Side-chain substitutions in a nanobody against a Dyadobacter response regulator

The target is a response regulator receiver domain-containing protein from Dyadobacter: MKIPPFEVAIVDDNALVRHATRYMLSNNNINIAFEAENGQDCIEKMQQSSQKPDIIVLDMEMPIMTGFQAAVILKKNWPLTKIIAFSGRDDSESIRDILAAGADFFLSKHSEPAAFISLVRSASGLV

The starting nanobody is: QVQLQESGGGLVQPGGSLRLSCAASGSTRPLFVTGWYRQAPGKQRELVAAIFIDGYAHYADSVKGRFTISRDNAKNTVYLQMNSLKPEDTAVYYCTALLTMFGNQYWGQGTQVTVSS

This is the structural model for those sequences.
């Protein structure tokens, strides 16, 4: 586990959401390891990076490789990186499937910004 | 349901200016971020500019210094002032917004901007 500061990767195909997420993390003094536009892009960046993120904020609904598919691969290959699954589908069944795929935490896309930051800090172990 | 209505597009000569407007209705709360994408023929949509609820503005590198995004909260309207227009700015411009930080993205119908002599 890294000693502070910790680093977060953002994985989302929606550029506006990605910029909003970057904005919120930066405004709360949380470092960003990388941004990826889809699950495959994320996997490639993980494979190529010498510095792994502490947390991946992973959009579950992406083209090319879904967040579900990405979570399985990420947990298998980099089990020390925490996965915050981020989804607009927040029914009980969807949450169960997301956690079963390997996500460590779930955040609804309908959550308030404060809940996002609180979860990231909790997941990092620094709060 | 949030609805976004663009206006202000048109034909303009290189070096000219246009001001796009995006009027929002149907929201019971301020939009977290409102912005503009553009799509040129045969290309993917790209984010041009965005303005956040606290007034922070983001611009694509290709438009910095030429475009300015602003908001009139009383009218629930976001403006994109486009100066020093170039032929490569020719595109359909779409207003877009997030109601919350992470979800419920809304889109306007698009307005054509054509920069040609």
């Amino acid at each position: 586990m890294k000693i502070p500061p910790f680093e977060v990767a953002i994985v989302d195909d929606n550029a506006l959401v990605r910029h909003a997420t970057r904005y919120m993390l930066s405004n709360n003094n949380i470092n960003i390891a990388f941004e990826a536009e889809n699950g495959q892009d994320c996997i490639e960046k993980m494979q190529q990076s010498s510095q792994k993120p502490d947390i991946i904020v992973l959009d579950m609904e992406m083209p090319i490789m879904t967040g579900f598919q990405a979570a399985v691969i990420l947990k298998k290959n980099w089990p020390l990186t925490k996965i915050i699954a981020f989804s607009g589908r927040d029914d009980s069944e969807s949450i169960r499937d997301i956690l079963a795929a390997g996500a460590d935490f779930f955040l609804s896309k309908h959550s308030e910004p404060a809940a996002f930051i609180s979860l990231v800090r909790s997941a990092s172990g620094l709060v | 349901q949030v609805q976004l209505q663009e206006s202000g597009g048109g034909l303009v000569q290189p070096g000219g200016s246009l001001r796009l407007s995006c009027a929002a209705s149907g929201s019971t709360r301020p939009l977290f971020v409102t912005g503009w994408y553009r799509q040129a023929p045969g290309k993917q949509r790209e984010l041009v500019a965005a303005i956040f609820i606290d007034g922070y503005a983001h611009y694509a590198d290709s438009v910095k210094g030429r475009f300015t995004i602003s908001r009139d909260n009383a009218k629930n309207t976001v403006y994109l002032q486009m100066n020093s227009l170039k032929p490569e700015d020719t595109a359909v411009y779409y207003c877009t917004a997030l109601l919350t930080m992470f979800g419920n993205q809304y889109w306007g119908q698009g307005t054509q901007v054509t920069v040609s002599s």

The site comprises the target's helical residues A15 to M24, P113 and F116, strand residue F86, and loop residues N14 and K109 to E112. Numbering runs sequentially along each chain rather than by an antibody scheme. All structures and outcomes here are computed, not measured.

The first candidate carries Q105K in CDR3, where the glutamine hydrogen-bonds to target N14. According to the prediction, this variant binds far worse than the starting design. No reliable binding arrangement emerges. A longer, charged lysine may be a poor replacement for the neutral amide.

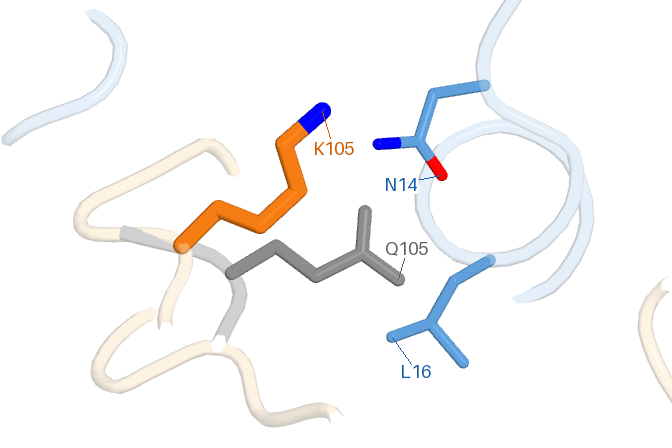
Q105K is shown with target N14 and L16, with the old side chain gray, the new one orange and target residues blue. In every panel, a dashed line is a polar contact in that particular model; only those that persist from model to model count as bonds in the text.

The next candidate combines F102W and G103V in CDR3. The phenylalanine rests against target F86, K109 and F116, while the glycine only grazes K109. Once both are in the sequence, predicted affinity is higher, and they are carried forward. W102 keeps those partners, adds target V17 and P113, and hydrogen-bonds to T21; V103 meets target K109 and H110. The larger indole probably fills the hydrophobic surface better while offering an NH donor, although either substitution could be responsible.

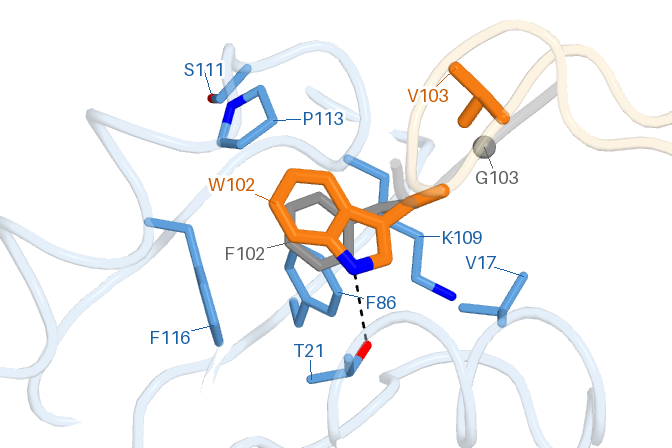
F102W and G103V are shown with target V17, T21, F86, K109, S111, P113 and F116.

Consider L98V, at a CDR3 leucine touching target L16 and V17. Relative to the best design so far, computed affinity is greatly lowered. Valine retains L16 but loses V17, suggesting that this position needs leucine's reach as well as its hydrophobicity.

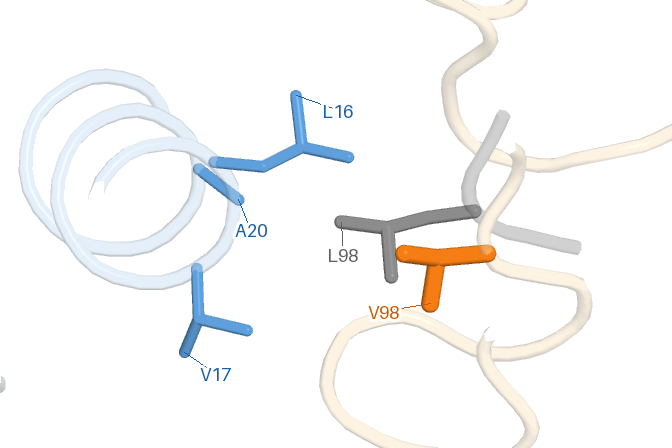
L98V is shown with target L16, V17 and A20.

V103I and Q105P together alter the valine against target K109 and H110 and the glutamine bonded to target N14. What they produce is much weaker predicted binding, with no dependable model of the complex. Proline cannot donate a hydrogen bond and constrains the backbone, but isoleucine may share the blame.

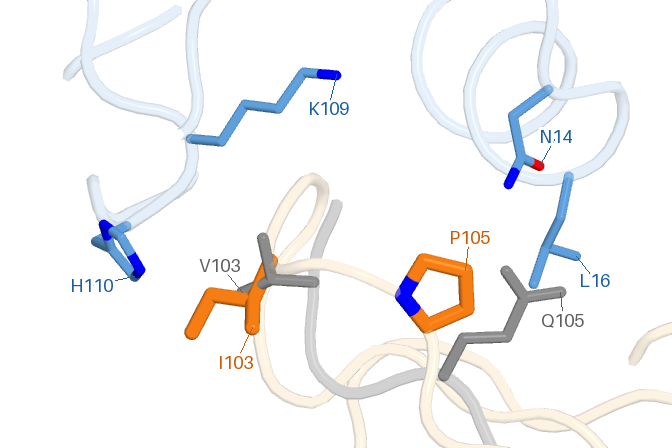
V103I and Q105P are shown with target N14, L16, K109 and H110.

F52T and Y56S replace CDR2 rings that both touch target Y23, with F52 also reaching A20. Modelled binding remains about the same, and the pair is not kept. Both small side chains still meet Y23. Binder V33 picks up target A20 and binder A50 picks up H19, perhaps compensating as binder L47 loses target L16 and H19.

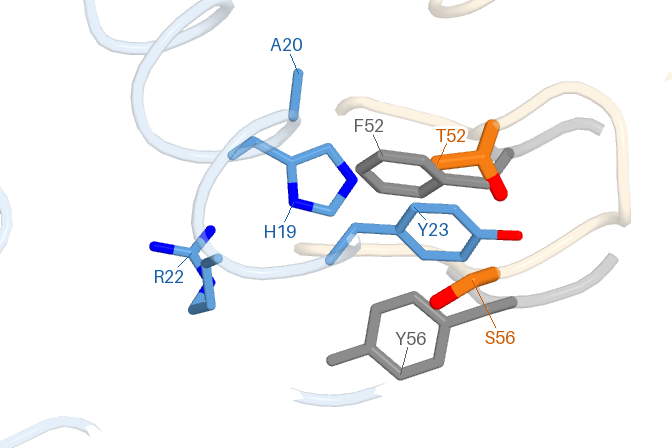
F52T and Y56S are shown with target H19, A20, R22 and Y23.

T96G and L98R change a CDR3 threonine that grazes target L16 and the leucine covering L16 and V17. When introduced, they severely impair predicted binding. Glycine makes no lasting contact, arginine only skims L16, and framework Y37 loses its hydrogen bond to the target backbone at L16. A charge probably suits this nonpolar patch poorly, though the glycine may also contribute.

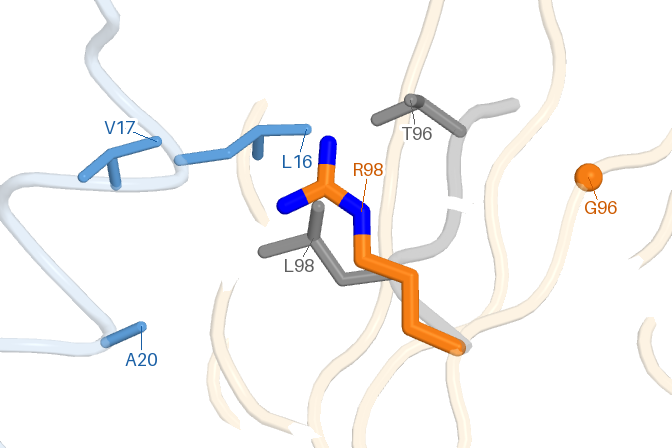
T96G and L98R are shown with target L16, V17 and A20.

L98P and V103Y alter the same leucine and the valine beside target K109 and H110. According to the prediction, this candidate binds far worse than the best design so far. Tyrosine keeps the valine's partners and adds target G88, but proline has no steady contact. Uncovering target L16 and V17 is a plausible cause.

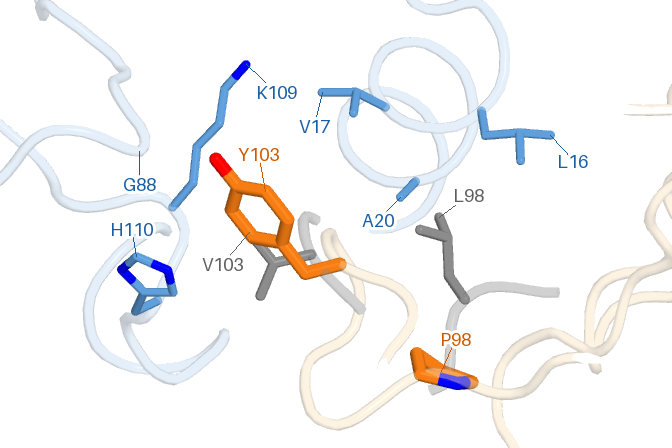
L98P and V103Y are shown with target L16, V17, A20, G88, K109 and H110.

Next, V103Y, at that same valine, accompanies F52Y, at the ring touching target A20 and Y23. With both in the sequence, expected affinity is lower. The earlier contacts persist, and Y52 even adds hydrogen bonds to the target backbone at H19 and A20, so the contacts do not explain the decline.

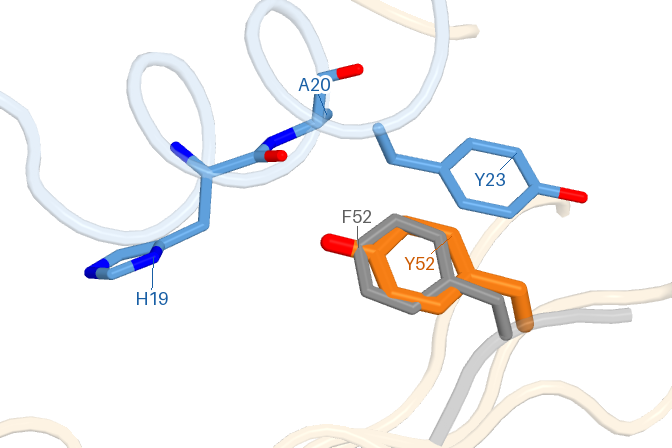
F52Y is shown with target H19, A20 and Y23.

Consider F52T with L98D, replacing the ring at target A20 and Y23 and the leucine at L16 and V17. Predicted affinity is greatly lowered, and the binder cannot be placed with confidence. Since F52T is tolerated alongside Y56S, the likelier cause is a short, charged aspartate facing hydrophobic side chains.

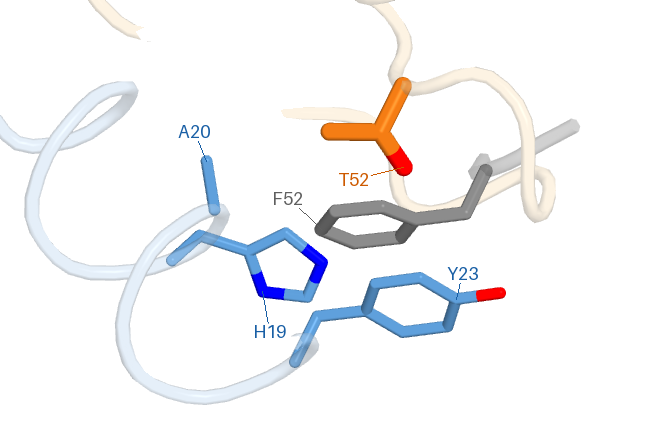
F52T is shown with target H19, A20 and Y23.

M101P replaces a CDR3 methionine lying against target M24 and P113. It produces tighter computed binding and joins the best design so far. Proline only lightly touches target V17, A20, M24 and P113, but binder F32 gains contact with A20 and M24. The rigid ring may set the loop in a favorable shape while leaving room for F32.

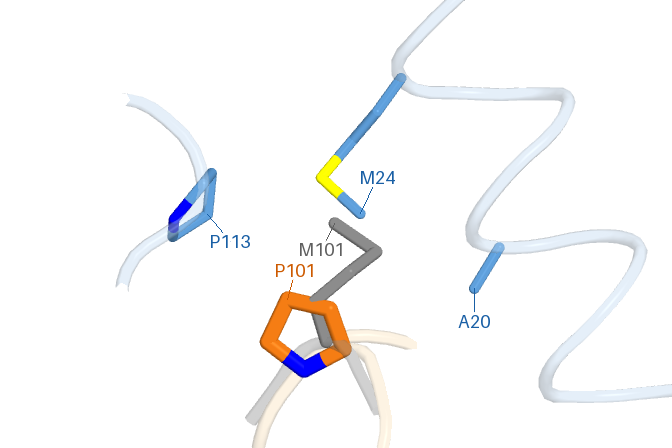
M101P is shown with target A20, M24 and P113.

F32I and V103I change the CDR1 ring that now spans target A20, Y23 and M24, and the valine at K109 and H110. Predicted binding deteriorates sharply. I103 keeps the valine's partners, whereas I32 has no lasting contact. This points to the missing ring, although neither substitution is tested alone.

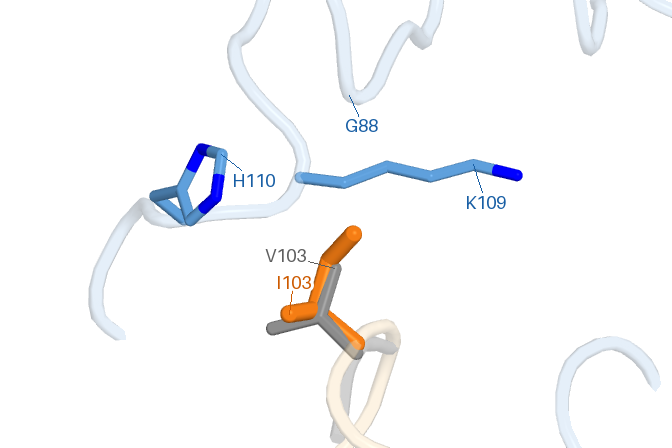
V103I is shown with target G88, K109 and H110.

P101E replaces the proline that skims target V17, A20, M24 and P113. When introduced, it greatly impairs modelled binding. Glutamate instead grazes target K109 and H110, and binder W102 exchanges its hydrogen bond to target T21 for one between its backbone and that of K109. The charged side chain apparently avoids the nonpolar surface and rearranges the loop.

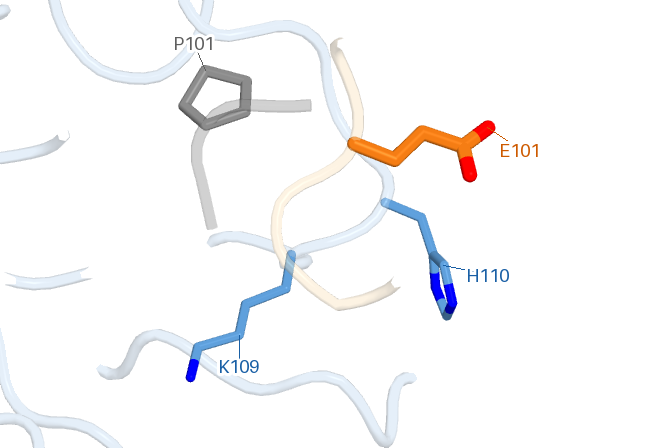
P101E is shown with target K109 and H110, with the old binder superimposed on the new pose.

T96P alters the threonine at the edge of target L16. According to the prediction, this variant binds far worse than the best design so far. The binder shifts, proline makes no steady contact, and binder V33, Y37 and L47 lose contacts at target A15 and L16. Proline may distort the strand leading into CDR3, so even a lightly contacting position can matter.

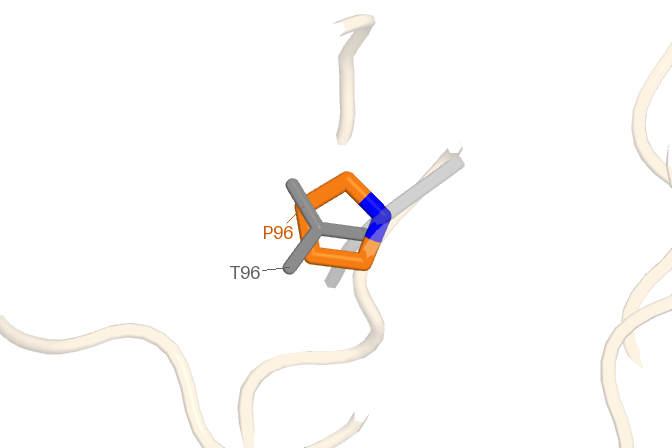
T96P is shown with the old binder superimposed on the new pose and no target residue near enough to draw.

F32V and D54E replace the ring over target A20, Y23 and M24 and a CDR2 aspartate that lies against Y23 and hydrogen-bonds to it. With both present, predicted affinity is lower. Valine makes no lasting contact, and the longer glutamate merely brushes Y23 without the hydrogen bond. Either loss could account for the result.

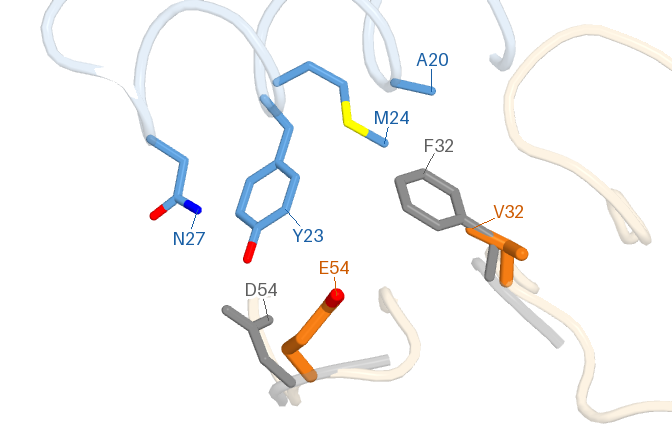
F32V and D54E are shown with target A20, Y23, M24 and N27.

Consider H58N with T100R. The CDR2 histidine rests against target H19, while the CDR3 threonine has no steady partner. Computed affinity is raised, and both are carried forward. N58 only brushes target H19, and R100 only brushes target H110. These faint contacts neither explain the gain nor show which substitution supplies it.

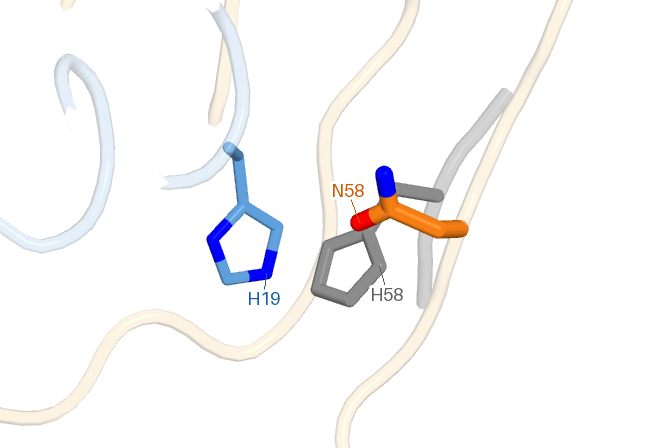
H58N is shown with target H19.

Y56V and T96F change the tyrosine against target Y23 and the threonine, which now sits against target L16. They produce much weaker predicted binding. Both new residues keep those partners, but binder Y37 loses its hydrogen bond to the backbone of target A15, L47 loses target L16, and L98 loses target V17. Since position 56 tolerates serine alongside F52T, crowding by F96 is the likelier explanation.

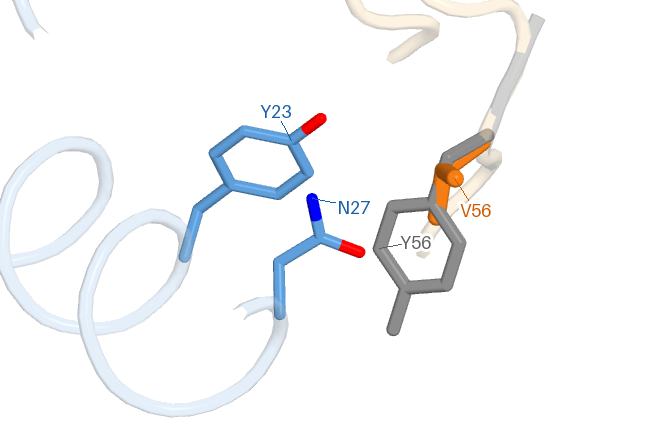
Y56V is shown with target Y23 and N27, with the old binder superimposed on the new pose.

The best design overall carries H58N, T100R, M101P, F102W and G103V. It has a confidently modelled interface and is predicted to bind far better than the starting nanobody.

Its sequence is: QVQLQESGGGLVQPGGSLRLSCAASGSTRPLFVTGWYRQAPGKQRELVAAIFIDGYANYADSVKGRFTISRDNAKNTVYLQMNSLKPEDTAVYYCTALLRPWVNQYWGQGTQVTVSS

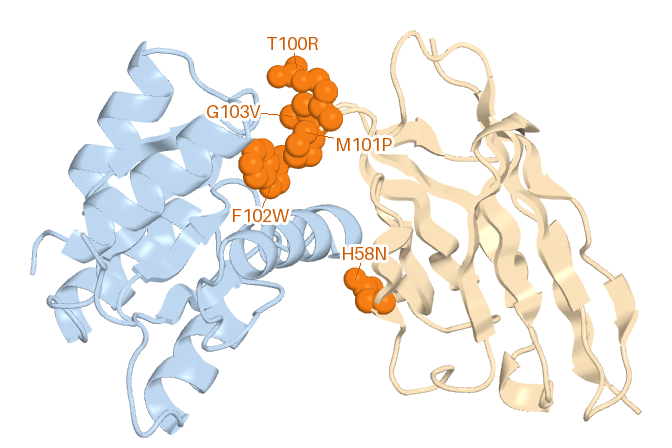
The final complex is shown with the target pale blue, the binder pale orange and the substituted side chains as orange spheres.

The predictions favor close nonpolar coverage of this target. Binder L98 reaches both L16 and V17 of the target, while binder V33, Y37, L47 and T96 surround L16. Binder W102 spans the target surface from V17 and M24 to F86, K109, P113 and F116 and hydrogen-bonds to T21, flanked by rigid P101 and compact V103. The ring of binder F32 covers target A20, Y23 and M24, and binder D54 and Q105 supply hydrogen bonds to target Y23 and N14. N58 and R100 are favored as a pair, while binder positions 52 and 56 can shrink together.

The predictions disfavor a shorter or charged residue at binder position 98, glutamate at 101, lysine at 105 and proline at 96. On the less certain evidence of paired substitutions, they also argue against glycine or phenylalanine at 96, proline at 98 or 105, removing the ring at 32, lengthening 54 and enlarging 103 beyond valine.